Mutating an antibody Fv against a Methylobacterium protein

The target is a Methylobacterium protein of unassigned function, or possibly one domain of it: MTGGTISFAEARRRLDEAHAAEMKRGLELIGGIVRQVAEAQGITVEDARTLMAPKIAEQIAAMNELHRLAVIDLEVLAEEGPNPRDM

The starting Fv, numbered sequentially along each chain, is: VH: EVQLVESGGGVVQPGGSLRLSCAASGFDNFLQLYHWVRQAPGKGLEWVSVIITLPGSTYYADSVKGRFSISRDDSKNSLYLQMNSLRTEDTALYYCAKSREQYDDSGRLNGLAIDVWGQGTTVTVSS VL: QSVLTQPPSASGTPGQRVTISCSGSSSNIGRFAVNWYQQLPGTAPKLLIYSNNKRPSGVPDRFSGSKSGTSASLAISGLQSEDEADYYCAALASAVIVVFGGGTKLTVL

Every structure and binding effect described here is computed rather than measured.

The first mutant is VH N29->D + VL S94->R, which adds an acid to CDR-H1 and a base to CDR-L3. The starting design, our baseline, has no reliably modelled position on the target, so its residues have no known partners. Here's what the pair does to this binder: it lowers predicted affinity. The mutant cannot be placed with confidence either, leaving no contacts to explain the drop.

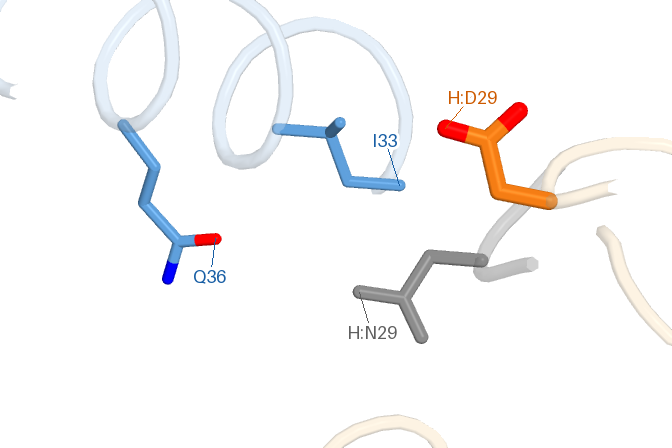
VH N29->D is shown with target I33 and Q36, with the old side chain in gray, the new one in orange and target residues in blue. Each close-up shows one of several predicted models, with close polar atoms joined by dashes; the discussion ignores those that don't recur across predictions.

VH D28->E + VL A95->Y lengthens an acidic side chain in CDR-H1 and replaces a methyl group in CDR-L3 with a bulky aromatic one. Against the target, this makes for a worse predicted binder. The binding mode remains uncertain, and the cost could come from either mutation.

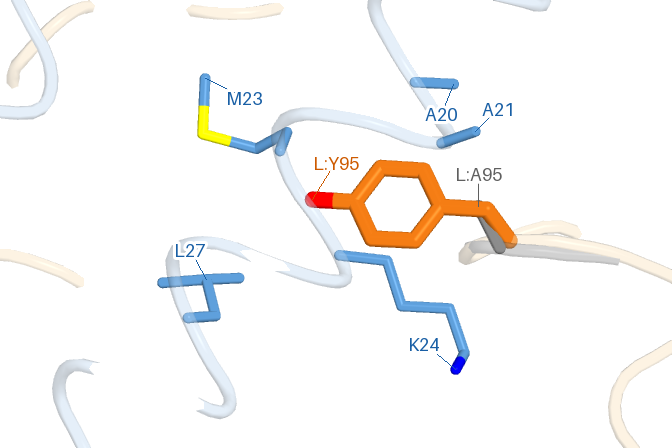
VL A95->Y is shown with target M23, K24 and L27, with the old binder overlaid on the new pose.

VH N29->Y + VL S94->F + VL A95->P puts aromatic rings in CDR-H1 and CDR-L3, along with a proline that restricts the backbone. Scoring against the target places it below the baseline. Rings can bury a good deal of surface, but no dependable interface emerges to show whether these do.

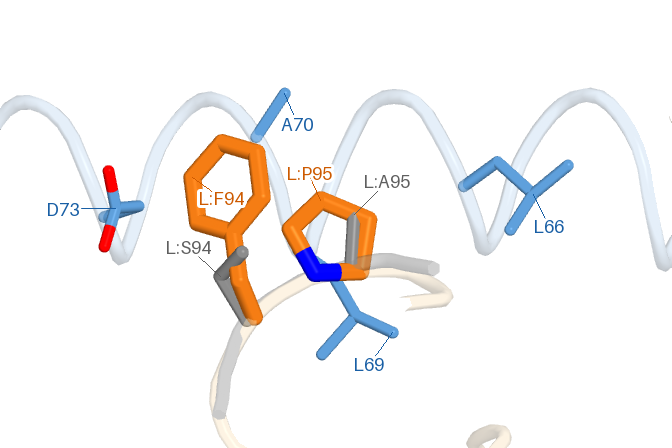
VL S94->F + VL A95->P is shown with target L66, L69, A70 and D73.

VH L109->F keeps a CDR-H3 position hydrophobic while exchanging a branched side chain for a larger, flat one. Here's what that does in the model: it lowers affinity. Shape may matter here as well as hydrophobicity, although there are no trustworthy contacts to confirm it.

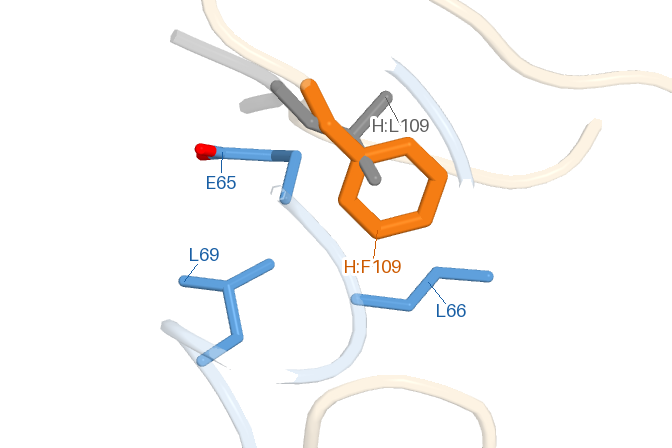
VH L109->F is shown with target E65, L66 and L69.

VH F30->V + VH R108->I + VL S94->V introduces beta-branched hydrophobic residues into CDR-H1, CDR-H3 and CDR-L3, removing a ring, a positive charge and a hydroxyl. The combination is expected to make a weaker binder. Its placement is unresolved, and no single mutation can be blamed.

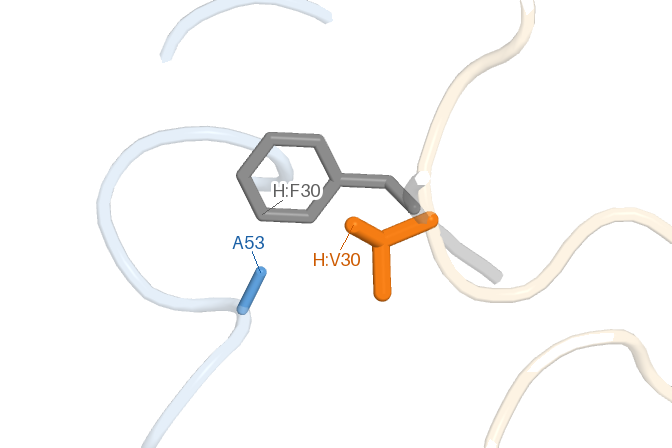
VH F30->V is shown with target A53, with the old binder overlaid on the new pose.

VH L31->A trims a CDR-H1 leucine back to a methyl group. The calculation ranks it below the baseline. Losing nonpolar surface is a plausible cause, though this is an inference from chemistry without a settled structure behind it.

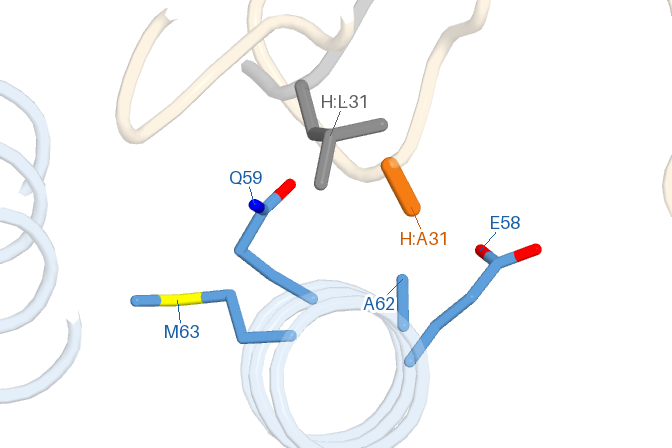
VH L31->A is shown with target E58, Q59, A62 and M63.

VH R108->Q removes a positive charge from CDR-H3 while keeping a fairly long, polar side chain. Its effect on this binder is to reduce predicted affinity. The arginine seems preferable to glutamine in this background, but the uncertain pose does not reveal why.

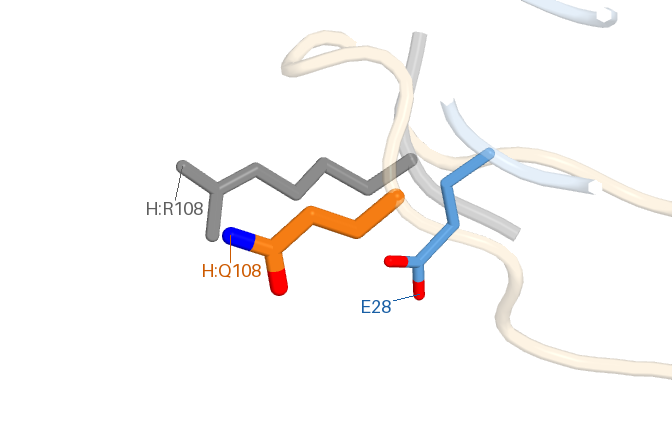
VH R108->Q is shown with target E28, with the old binder overlaid on the new pose.

VH L54->F + VH Y59->R + VL S94->P changes ring placement and charge in CDR-H2 and stiffens CDR-L3. Against the target, it makes for an essentially unchanged binder in the prediction, so the starting design stays the baseline. This mutant does have interpretable contacts. VH F54 nestles among target G26, I30, I56, Q59 and I60, VH R59 forms a salt bridge with target E22, and VL P94 rests on target D73. Plausible contacts alone evidently do not guarantee a gain.

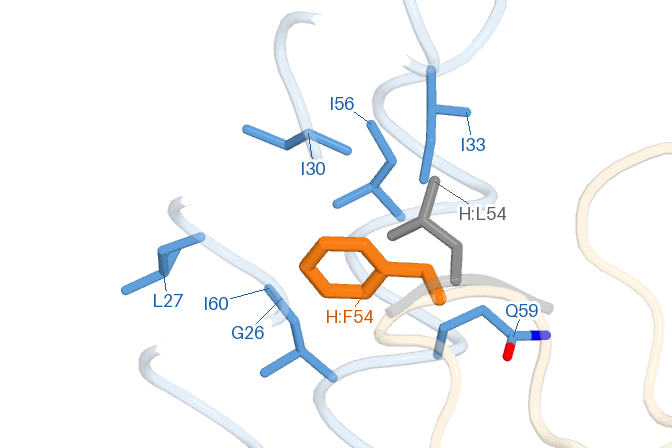
VH L54->F is shown with target G26, I30, I56, Q59 and I60, with the old binder overlaid on the new pose.

VH L54->V shortens the same CDR-H2 leucine and moves its branch next to the backbone. Scoring puts this mutant beneath the baseline. Valine may have too little reach, but the model offers no firm contacts against which to check that idea.

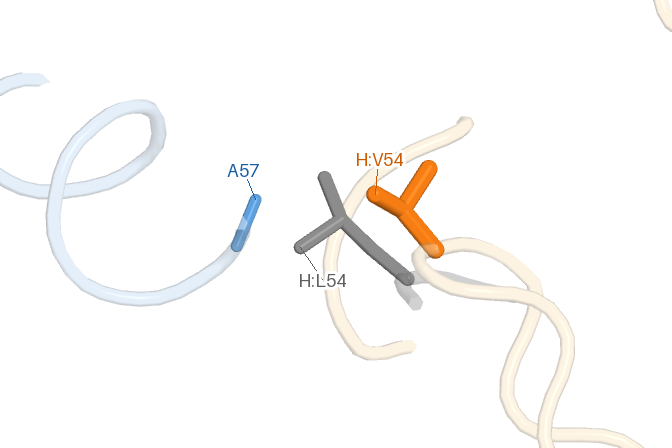
VH L54->V is shown with target A57, with the old binder overlaid on the new pose.

VH L54->Y gives that position a ring with a polar tip. Here's what tyrosine does: it weakens predicted binding, and the pose stays ambiguous. Its hydroxyl might be awkward among the isoleucines that phenylalanine reaches. However, phenylalanine comes with other mutations, so the two rings cannot be compared directly.

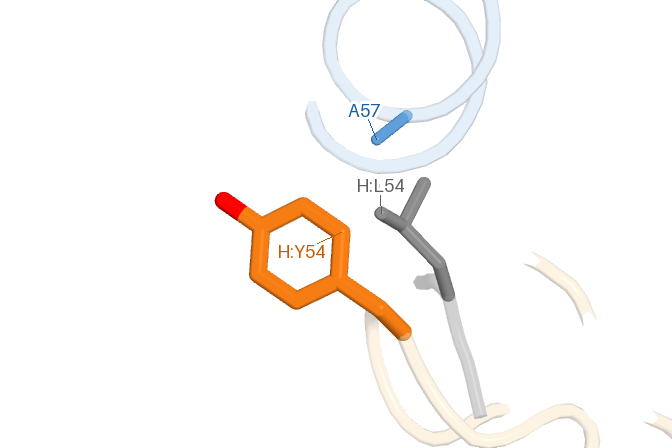
VH L54->Y is shown with target A57, with the old binder overlaid on the new pose.

VH L31->M replaces the CDR-H1 leucine, whose partners are undefined, with a longer, unbranched side chain. Against the target, this makes for a far better predicted binder, and it becomes the baseline. The Fv now has a well-defined seat on the target's helices. VH M31 lies against target A62 and M63 and makes a backbone hydrogen bond with target Q59. Since alanine fares worse than leucine and methionine much better, the likely advantage is nonpolar reach combined with the flexibility to follow a helix surface.

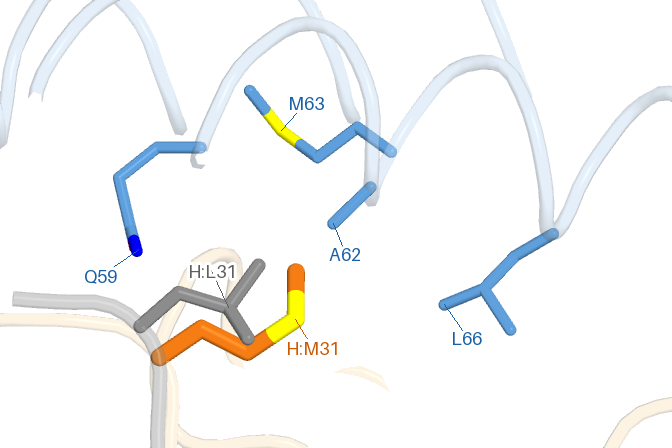
VH L31->M is shown with target Q59, A62, M63 and L66.

On this baseline comes VH N29->Y + VH N110->S + VL F32->Y. Beforehand, VH N29 leans on target I33, VL F32 in CDR-L1 meets target L69, and VH N110 in CDR-H3 has no consistent partner. Scoring places the mutant far below the baseline, and it is set aside. Both tyrosines keep their predecessors' contacts, but the Fv shifts and VL R31 loses its salt bridge with target D73. Added bulk may be displacing the binder, though the mutations' separate effects are unknown.

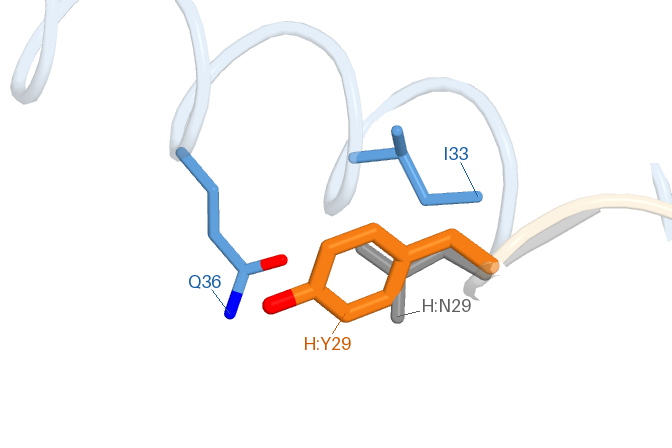
VH N29->Y is shown with target I33 and Q36.

VH P55->I + VH S57->R + VL F32->Y alters CDR-H2 and CDR-L1. In the baseline, VH P55 sits against target E22 and M63, VH S57 hydrogen-bonds to target E22, and VL F32 contacts target L69. Here's what the set does to this binder: it raises predicted affinity, and all three mutations are carried forward.

VH I55 retains the proline's contacts and adds a backbone hydrogen bond with target R25, VH R57 forms a salt bridge with target E22, and VL Y32 stays on target L69. VH M31 and VH I52 both gain contact with target L66, while VH L54 leaves target M63 and the salt bridge from VL R31 to target D73 breaks. Charge pairing and a less constrained CDR-H2 backbone plausibly outweigh those losses, but no mutation is isolated. VL F32->Y has now appeared in both a loss and a gain, so its own value is unclear.

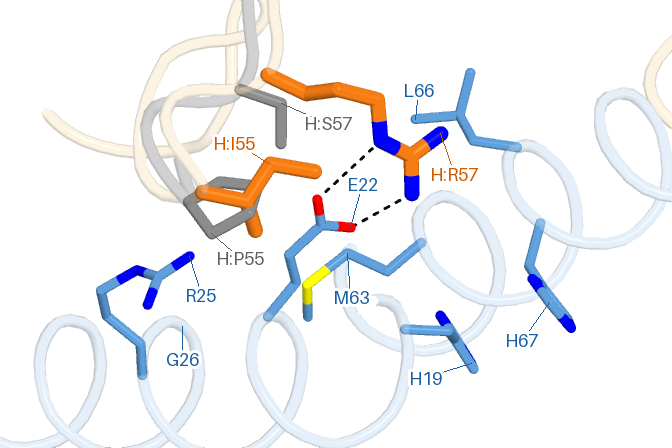
VH P55->I + VH S57->R is shown with target E22, R25, M63 and L66.

Next is VH N29->R + VH L54->V + VL A95->M. VH N29 touches target I33, VH L54 covers target G26, L29 and I30, and VL A95 contacts target L69 while making a backbone hydrogen bond with target D73. These mutations make for a far worse binder in the model and are not kept. The Fv no longer has a credible position, so new contacts cannot be read. Valine at VH 54 is also unfavorable alone in the starting design, which makes it a suspect without clearing the others.

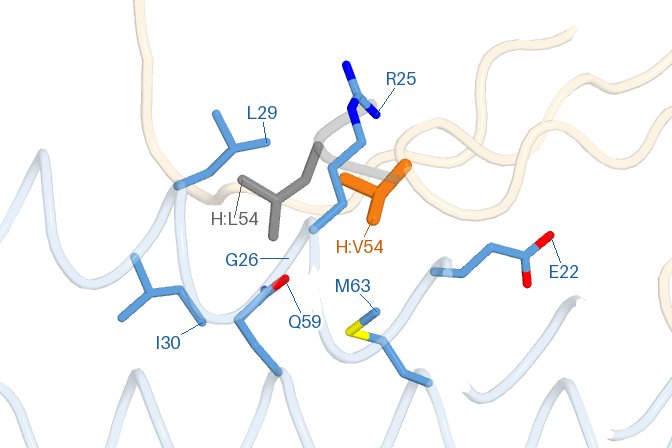
VH L54->V is shown with target G26, L29, I30 and M63.

VL R31->M + VL L92->V + VL S94->Y changes residues at the fringe of the interface. VL R31 grazes target I72 and V76, VL L92 just reaches target L69, and VL S94 brushes target D73. Scoring places the mutant about level with the baseline, which is retained. VL M31 settles on target I72 and VL Y94 on target D73 and V76, while VL V92 has no lasting contact. VH R108 gains a salt bridge with target E65, and VL A95 trades its packing on target L69 for D73. The gains and losses may cancel, or these peripheral contacts may be worth little.

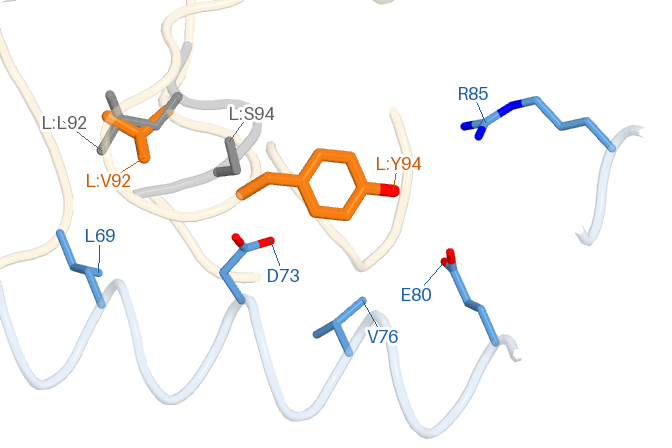
VL L92->V + VL S94->Y is shown with target L69, D73 and V76.

VH E101->I + VL S94->R replaces a CDR-H3 acid that has no regular target partner and the serine that skims target D73. Here's what the pair does: it raises computed affinity, and both mutations join the baseline. VH I101 only grazes target A62, while VL R94 packs against target D73 without a modelled salt bridge. VH R57 gains contact with target L66, and VL A95 loses contact with target L69. Both mutations make the Fv more positive, which may suit a site containing target E65 and D73. Neither can take sole credit, and VL S94->R is also part of the unfavorable first mutant, so context may matter.

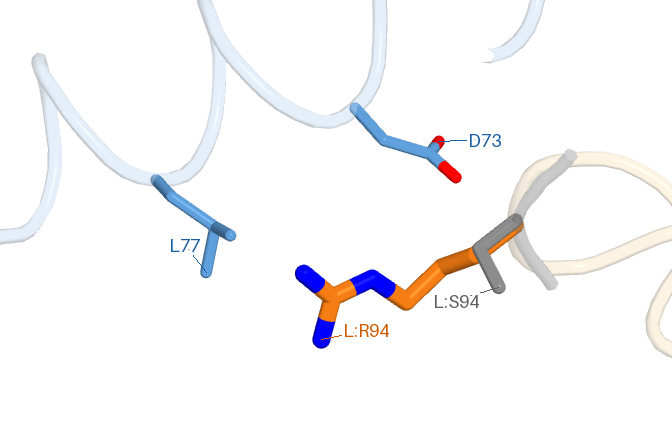
VL S94->R is shown with target D73 and L77.

VH F30->R puts a charge in place of a CDR-H1 ring that lies among target I33, M52, K55 and Q59. Against the target, this makes for a worse predicted binder, and the baseline stands. VH R30 keeps target I33 and hydrogen-bonds to target Q36, but gives up the ring's other partners. As the Fv shifts, VH F27 meets target V37, VH N29 leaves target I33, and VH M31 moves from target A62 and L66 to I33 and K55. The ring probably anchors the loop between helices in a way that a polar contact does not replace.

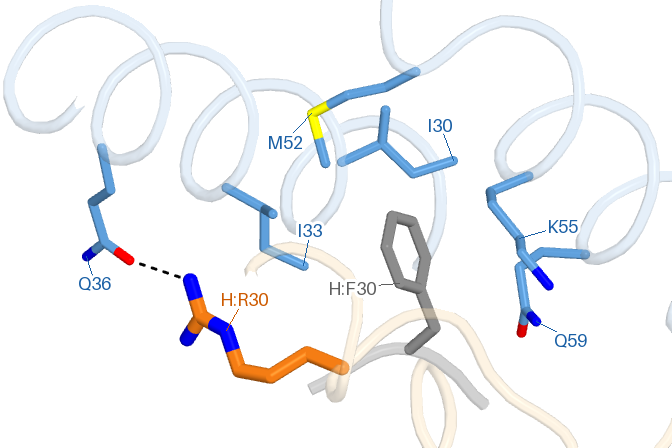
VH F30->R is shown with target I33, Q36, M52, K55 and Q59.

The best design overall carries VH L31->M + VH P55->I + VH S57->R + VH E101->I + VL F32->Y + VL S94->R. It has a confidently modelled interface and is predicted to bind far better than the starting design.

Its sequence is: VH: EVQLVESGGGVVQPGGSLRLSCAASGFDNFMQLYHWVRQAPGKGLEWVSVIITLIGRTYYADSVKGRFSISRDDSKNSLYLQMNSLRTEDTALYYCAKSRIQYDDSGRLNGLAIDVWGQGTTVTVSS VL: QSVLTQPPSASGTPGQRVTISCSGSSSNIGRYAVNWYQQLPGTAPKLLIYSNNKRPSGVPDRFSGSKSGTSASLAISGLQSEDEADYYCAALARAVIVVFGGGTKLTVL

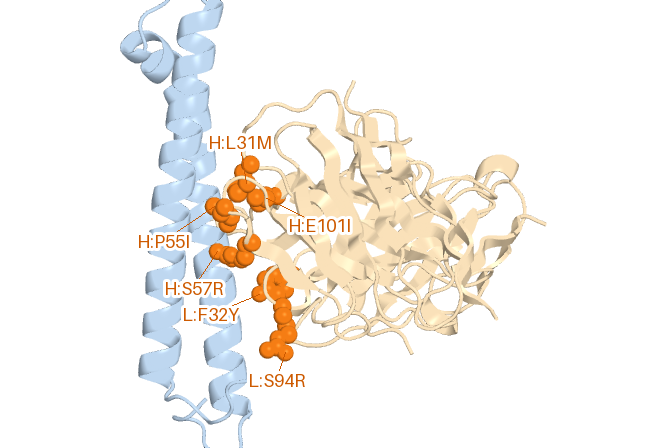
The final complex is shown with the target in pale blue, the binder in pale orange and the side chains that differ from the start as orange spheres.

Against this target, the predictions favor hydrophobic packing from CDR-H1 and CDR-H2 across the helices, bordered by complementary charges. The clearest preference is for flexible methionine at VH 31, over target A62 and L66. Beside it, they favor phenylalanine at VH 30, between target I33 and M52, and leucine over valine or tyrosine at VH 54, on target G26, L29 and I30. Isoleucine at VH 55 and arginine at VH 57, facing target E22, are supported as part of a group, as is the pairing of isoleucine at VH 101 with arginine at VL 94. The modelled interface also draws on VH L109 against target E65, L66 and L69, a salt bridge from VH D28 to target K55, and a backbone hydrogen bond between VL A95 and target D73.

The predictions argue against alanine at VH 31, arginine at VH 30 and phenylalanine at VH 109. Every mutant that replaces VH N29 fares worse, although always alongside other mutations. VH R108 sits close to the like-charged target R68, yet glutamine there is unfavorable in the starting design, so removing that charge is no assured gain. Extra contacts at the VL fringe do not necessarily help either, and the favored designs are those that keep the nonpolar VH residues seated on the helices.